# Mutating a nanobody against the antitoxin HigA-1

Target, bacterial antitoxin HigA-1: MAKKKKKQKDPSLLIHPGEILKSEFLDPMGISMYRLAKSIGVPQTRISNICLGRTSITADTALRLGKFFNMEPEFWSNLQTRYEFDLVLIENGDMLDGIETYQAA

Starting nanobody (both chains numbered sequentially): QVQLQESGGGLVQPGGSLRLSCAASGTNQPLIPLGWYRQAPGKERELVASIWITGRADYAESVEGRFTISRDNVKNTLYLQMNSLKPEDTAMYYCRDETRFSWGQGTQVTVSS

Predicted complex (target, then binder):
């Protein structure tokens, strides 16, 4: 049985929230990036760059998606935060090794 | 507002099987990620399995190979097939709409030795 901890550090397990937006929301619902952008009042390039993994889902975008999909905007913010943590750890996995945890006397 | 109703819990012997269901109502919008969680007495609620609207699924390490999550997007119903049940699987099981952070009321699963 493969250990799940190893997969969390694998770059192939890095999931941009825009991939989730495209593959789990837009595609199954038959909604184009153009229609989404028009519906939430943003430039289409904002949506296309998010879906291509080029830019982040900001709080502004998360709130607009929350309204449009009738969902909690924190869903998107949580995905974005997880992606950013994972990216840092993939790039600098040992950066924390020299930091000692605070211990009260 | 989405409403989630779990069913299918019960008392079962070790090595037995149960199939949990979660019926979703109160919305015409798709339920894109759905999850099963469980909470044993004195423990924190933990994720058991999750599934996306496309069928992509993830499992907790403790249940992988024994439990199977599935969904019926026409009936708006989530399922958890639990095989090879163990006493440590005893818990209240909850379904959750992950996009709205909404919980069902839970269904009790008891695996008696």
């Amino acid at each position: 049985m493969a250990k799940k901890k190893k997969k969390q550090k694998d770059p192939s397990l890095l999931i941009h929230p825009g991939e989730i937006l495209k593959s789990e929301f837009l595609d199954p619902m038959g909604i184009s990036m153009y229609r989404l952008a028009k519906s939430i009042g943003v430039p289409q390039t904002r949506i296309s760059n998010i879906c291509l993994g080029r830019t982040s889902i900001t709080a502004d975008t998360a709130l607009r998606l929350g309204k449009f999909f009738n969902m909690e905007p924190e869903f998107w913010s949580n995905l974005q935060t997880r992606y950013e943590f994972d990216l840092v750890l993939i790039e600098n996995g040992d950066m924390l090794d020299g930091i000692e945890t605070y211990q009260a006397a | 507002q989405v409403q989630l109703q779990e069913s299918g819990g019960g008392l079962v012997q070790p090595g037995g099987s149960l199939r949990l269901s979660c019926a979703a109502s109160g919305t015409n919008q798709p339920l894109i990620p759905l999850g099963w969680y469980r909470q044993a007495p004195g423990k924190e609620r933990e994720l058991v399995a999750s599934i996306w609207i496309t069928g992509r699924a993830d499992y907790a390490e403790s249940v992988e190979g024994r439990f199977t999550i599935s969904r019926d997007n026409v009936k708006n119903t989530l399922y958890l097939q639990m095989n090879s049940l163990k006493p440590e699987d005893t818990a209240m099981y909850y379904c959750r709409d992950e996009t709205r952070f909404s919980w069902g009321q839970g269904t009790q699963v008891t695996v008696s030795s």

All structures and binding effects described here were computed rather than measured.

## Trial 1: R100A

Arg100, in the binder's CDR3, hydrogen-bonded to the backbone of target Asn70. The predicted effect of R100A was strongly unfavorable for binding, so the starting design remained the template. Alanine only grazed target Glu72, the pose shifted, and binder Ile32 and Thr99 both left target Phe25. Despite new CDR2 contacts, losing the hydrogen bond probably unsettled the interface.

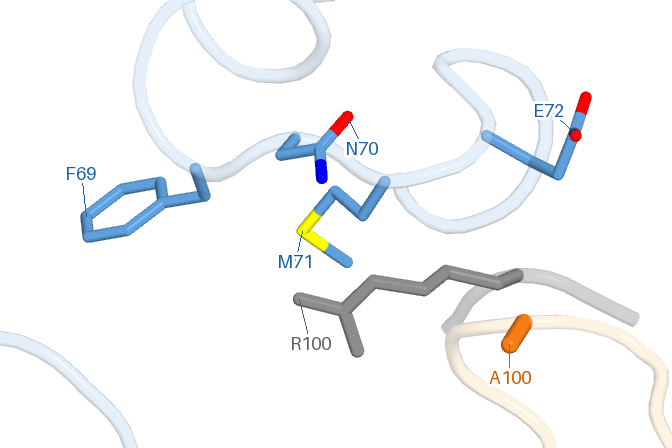
R100A, with the old side chain gray, the new one orange, and target Phe69, Asn70, Met71 and Glu72 blue. Throughout, dashed lines are the polar contacts of just the one model drawn; the text goes by what most predictions agree on, which may be fewer bonds.

## Trial 2: E98Y+R100P

In CDR3, Glu98 brushed target Phe75, while Arg100 bonded to target Asn70. E98Y+R100P rendered the modelled binder far less sticky toward the target. No reliable pose emerged. Proline cannot donate a hydrogen bond and restricts the backbone, though the bulky tyrosine may also have contributed.

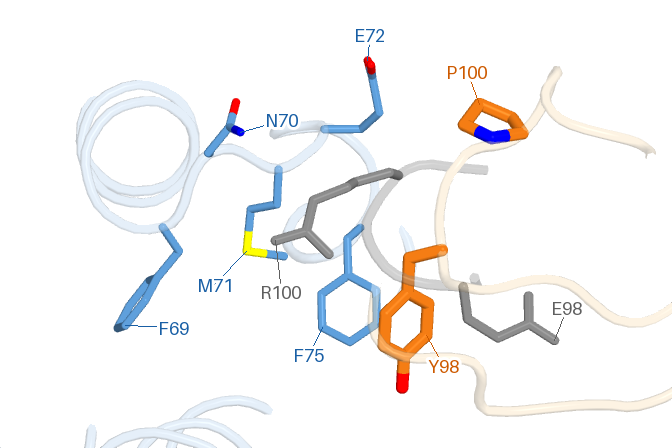
E98Y+R100P overlaid on the template's pose, near target Asn70, Glu72 and Phe75.

## Trial 3: F101L

Phe101, also in CDR3, lay against target Glu72, Glu74 and Phe75. F101L yielded a much looser predicted binder. Leucine retained only Glu72, suggesting that hydrophobicity could not substitute for the ring's reach and flat face.

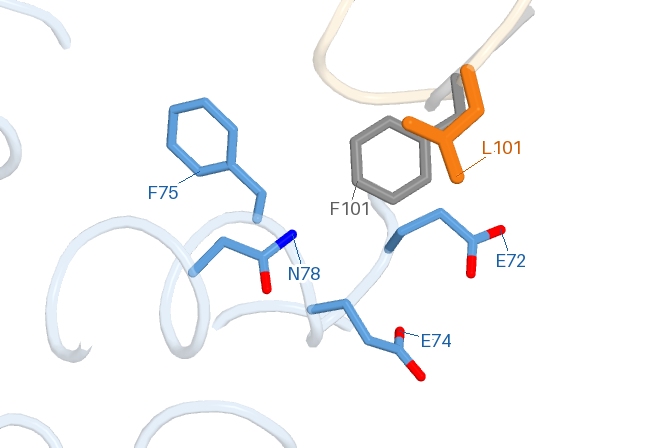
F101L beside target Glu72, Glu74 and Phe75.

## Trial 4: I32M+P33R

In CDR1, Ile32 contacted target Glu24 and Phe25, and Pro33 rested on target Phe75. The computed verdict on I32M+P33R was improved binding, and this became the template.

Met32 kept Phe25 and reached target Met29, while Arg33 sat near the like charge of target Arg82. Binder Thr54 gained target Pro28 but lost its backbone hydrogen bond to Glu24; binder Pro30 left Met29, and Thr99 left Phe25. Flexible methionine may have fitted the hydrophobic patch better, but neither mutation was tested alone.

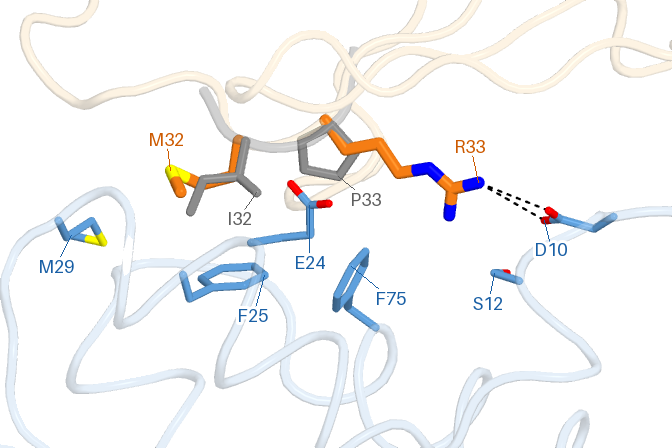
I32M+P33R with target Glu24, Phe25, Met29 and Phe75.

## Trial 5: W52F

Trp52, in CDR2, nestled against target Ile20, Glu24 and Phe75. With W52F, the binder was predicted to bind about as strongly as the template, which was retained. The smaller ring lost Phe75, but binder Arg33 picked it up and Arg56 settled against Glu24, possibly compensating.

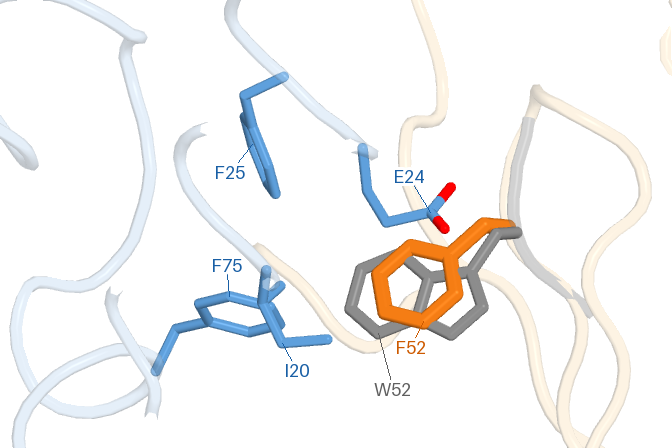
W52F among target Ile20, Glu24, Phe25 and Phe75.

## Trial 6: R33I+E98D

Binder Arg33 lay close to target Arg82, and binder Glu98 skimmed target Phe75. R33I+E98D badly hurt predicted binding. Ile33 removed the like-charge pairing and contacted Phe75, while Asp98 still skimmed that ring. These contacts did not explain the loss, and neither mutation could be singled out.

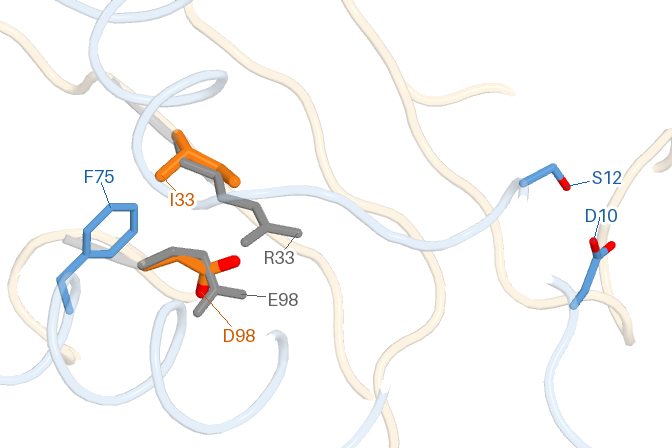
R33I+E98D near target Asp10, Ser12 and Phe75.

## Trial 7: R100N

Binder Arg100 still bonded to the backbone of target Asn70. The computed effect of R100N was highly unfavorable, and the binder could not be placed with confidence. Asparagine can donate hydrogen bonds, so this result, alongside R100A, suggested that arginine's length or charge mattered too.

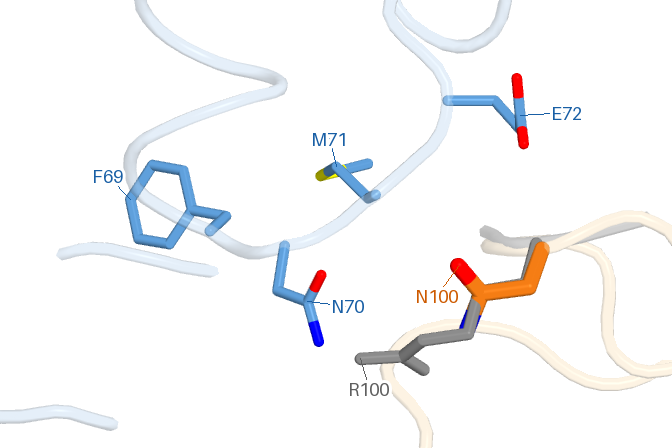
R100N beside target Phe69, Asn70, Met71 and Glu72.

## Trial 8: T99I

Thr99, in CDR3, touched target Met71 and Phe75 and formed a backbone-to-backbone hydrogen bond with target Glu72. T99I made the binder less sticky in the prediction. Isoleucine preserved all these interactions, leaving the decline unexplained by contacts; the extra bulk or the missing hydroxyl may have been responsible.

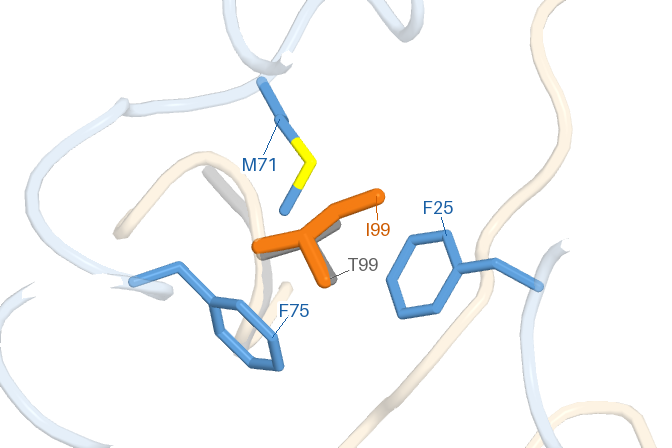
T99I with target Phe25, Met71 and Phe75.

## Trial 9: I53Y

Ile53, in CDR2, leaned on target Pro28. I53Y yielded a tighter predicted binder and joined I32M+P33R in the template. Tyrosine made only glancing contact with Pro28, so direct packing did not account for the gain.

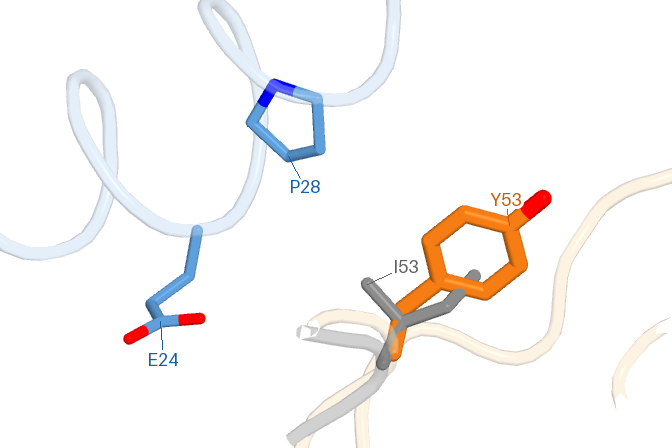
I53Y near target Glu24 and Pro28.

## Trial 10: F101E

The ring of binder Phe101 spanned target Glu72, Glu74 and Phe75. For F101E, the modelled verdict was severe impairment. Only the Glu72 contact survived. Besides giving up the ring, the mutation put a negative charge near two target glutamates, which probably added repulsion.

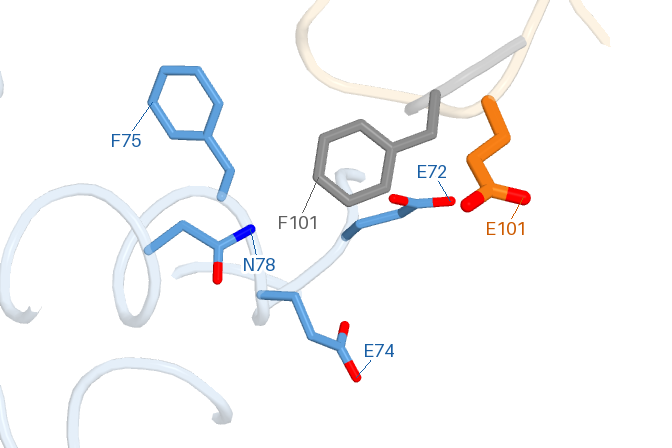
F101E with target Glu72, Glu74 and Phe75.

## Trial 11: F101N

F101N replaced the same ring, on target Glu72, Glu74 and Phe75, with a neutral amide. This binder was expected to bind far more weakly than the template. Asparagine scarcely reached Glu72 and missed the others, pointing to lost packing as the problem shared by substitutions here.

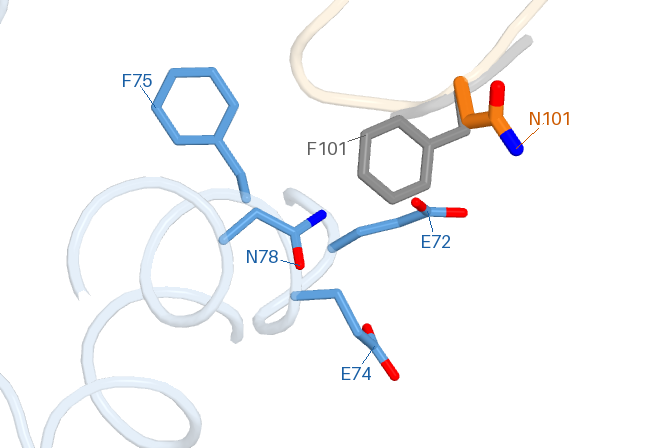
F101N alongside target Glu72, Glu74 and Phe75.

## Trial 12: R56N

Arg56, in CDR2, formed a salt bridge with target Glu24. R56N left predicted binding essentially unchanged and was not carried forward. Asparagine hydrogen-bonded to the same glutamate, so a neutral donor appeared sufficient.

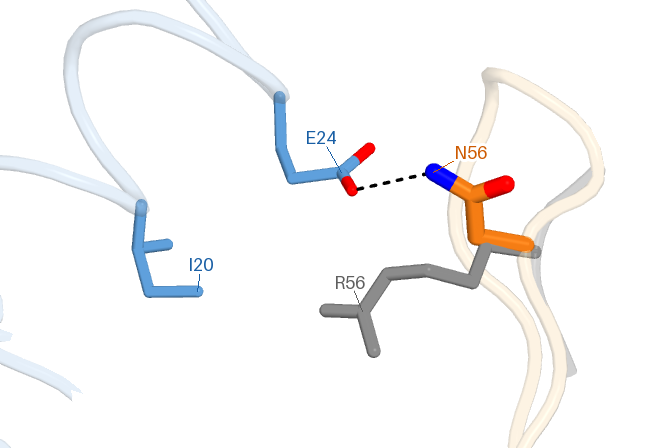
R56N near target Ile20 and Glu24.

## Trial 13: M32E+E98T

Binder Met32 covered target Phe25 and Met29, while binder Glu98 lay at the edge of target Phe75. The predicted effect of M32E+E98T was very unfavorable, with no dependable pose. Pressing a carboxylate against a hydrophobic patch was a plausible cause, although a contribution from E98T could not be excluded.

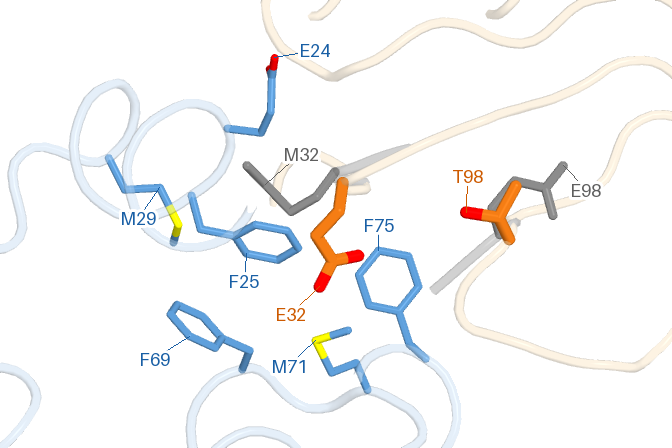
M32E+E98T overlaid on the template's pose, with target Phe25, Met29 and Phe75.

## Trial 14: W52N+T54N

In CDR2, Trp52 contacted target Ile20, Glu24 and Phe75, while Thr54 hydrogen-bonded to Glu24 and rested against it and target Pro28. W52N+T54N left the modelled binder much less sticky. No convincing pose was found. Two small amides presumably offered too little nonpolar surface, but this trial could not separate their effects.

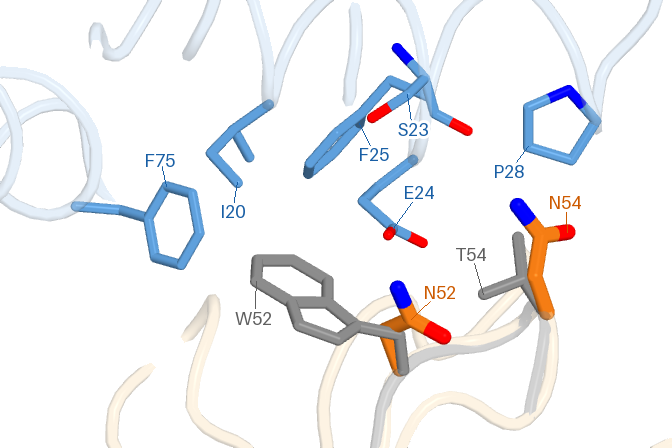
W52N+T54N overlaid on the template's pose, with target Ile20, Glu24, Pro28 and Phe75.

## Trial 15: W52N

W52N alone replaced the binder's indole against target Ile20, Glu24 and Phe75, leaving Thr54 intact. It yielded a far looser predicted binder, again without a trustworthy pose. This mutation therefore sufficed for a large loss. Since phenylalanine had been tolerated earlier, the site seemed to need a large nonpolar ring.

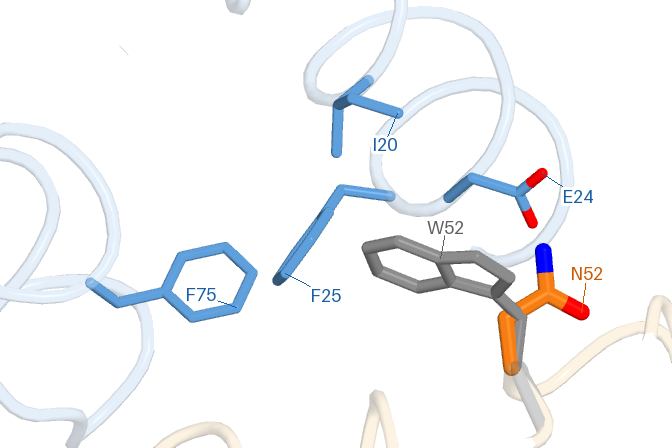
W52N overlaid on the template's pose, with target Ile20, Glu24, Phe25 and Phe75.

## Trial 16: M32F

Met32, in CDR1, lay across target Phe25 and Met29. The computed verdict on M32F was an improvement, and it entered the template alongside P33R and I53Y.

Phenylalanine kept both contacts and added target Phe69. Binder Pro30 and Tyr53 now met target Met29, and binder Trp52 reached Phe25, although binder Gln29 lost a hydrogen bond to target Asn70. The ring probably filled the aromatic patch more completely and helped neighboring residues seat against it.

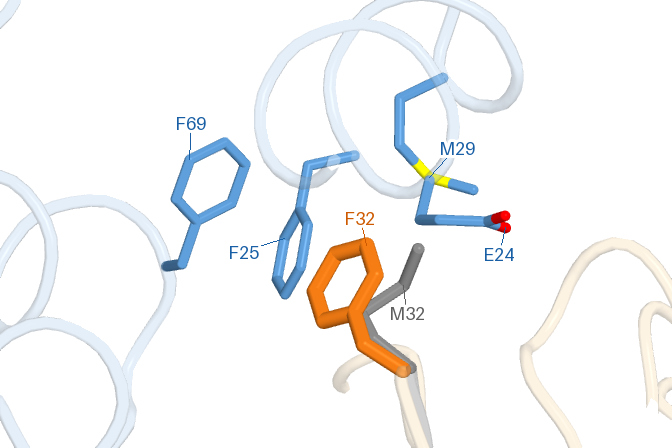
M32F among target Phe25, Met29 and Phe69.

## Trial 17: W52F

W52F was tried on the updated template, where binder Trp52 touched target Phe25 as well as Ile20, Glu24 and Phe75. The variant was predicted to bind much more weakly, and its pose was uncertain. The same mutation had been neutral before I53Y and M32F were adopted, suggesting that the newer packing depended on the full indole.

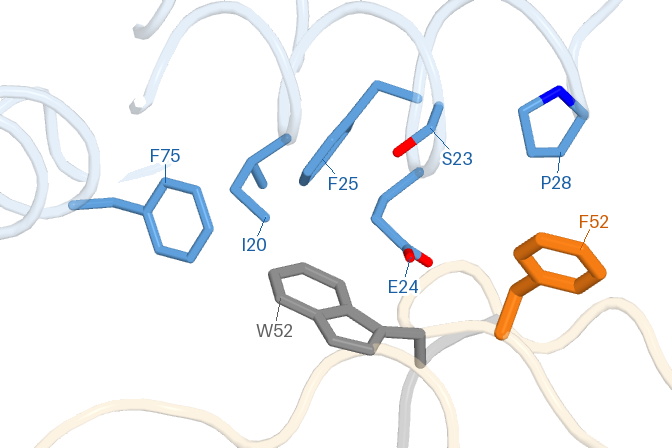
W52F with target Ile20, Glu24, Phe25 and Phe75.

## Trial 18: F101I

Binder Phe101 still rested on target Glu72, Glu74 and Phe75. F101I greatly hurt computed binding. Like leucine, isoleucine held only Glu72, reinforcing the inference that a branched aliphatic side chain could not cover this surface.

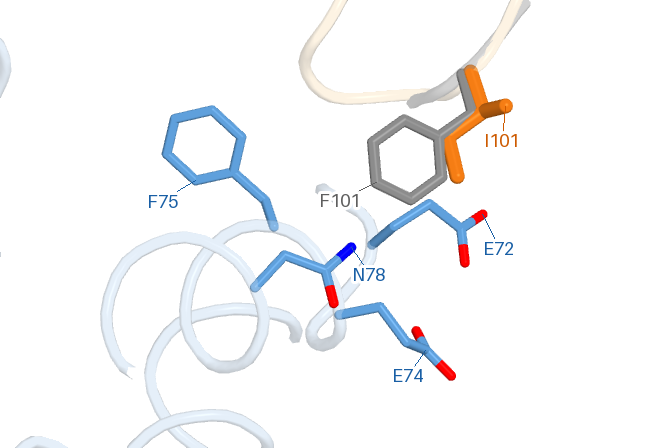
F101I next to target Glu72, Glu74 and Phe75.

## Trial 19: T54H

Binder Thr54 hydrogen-bonded to target Glu24 and fitted against both it and Pro28. The modelled effect of T54H was unfavorable. Histidine kept the hydrogen bond and the Pro28 contact but no longer packed against Glu24, and binder Pro30 lost target Met29. The larger ring may have disturbed a snug fit.

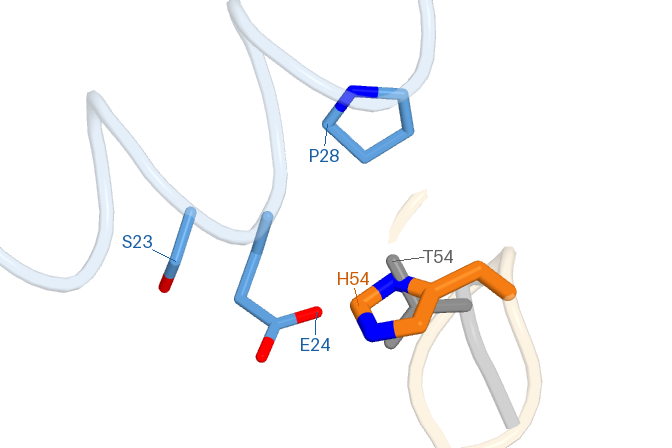
T54H beside target Ser23, Glu24 and Pro28.

## The final design and what the target favored

The best design came from trial 16 and carried I32F+P33R+I53Y. It was predicted to bind far better than the starting nanobody, with a confidently modelled interface.

Final sequence: QVQLQESGGGLVQPGGSLRLSCAASGTNQPLFRLGWYRQAPGKERELVASIWYTGRADYAESVEGRFTISRDNVKNTLYLQMNSLKPEDTAMYYCRDETRFSWGQGTQVTVSS

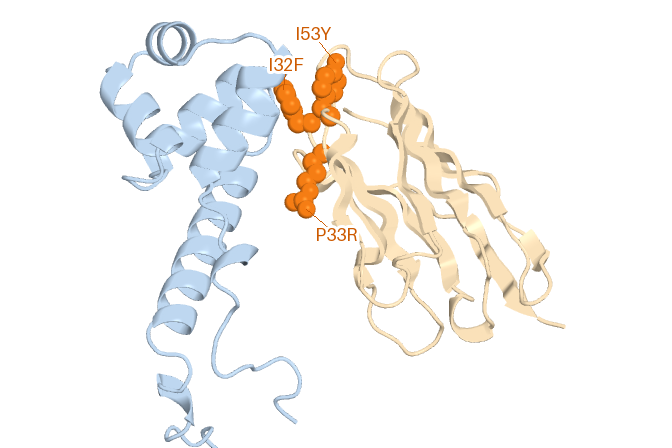
The final complex, with the target pale blue, the binder pale orange and the mutated side chains as orange spheres.

The predictions favored aromatic side chains at three main binder positions: Phe32 against target Phe25, Met29 and Phe69; Trp52 against target Ile20, Glu24, Phe25 and Phe75; and Phe101 across target Glu72, Glu74 and Phe75. Tyrosine was also preferred at binder position 53, finally resting on target Met29, though the reason was unclear. Arg33 was carried along without its own contribution being established.

Around these rings, the models favored long Arg100 bonding to the backbone of target Asn70, compact Thr99 pairing with the backbone of target Glu72, and compact Thr54 bonding to target Glu24. Binder position 56 accepted either arginine or asparagine as a partner for Glu24.

The predictions argued against non-aromatic residues at binder positions 52 and 101, shorter ones at 100, and bulkier ones at 54 and 99. Acid at 32 and changes at 98 were suspect, but were tested only in pairs. Even phenylalanine at 52 was tolerated only in an earlier template, so a neutral mutation needed rechecking once its neighbors had changed.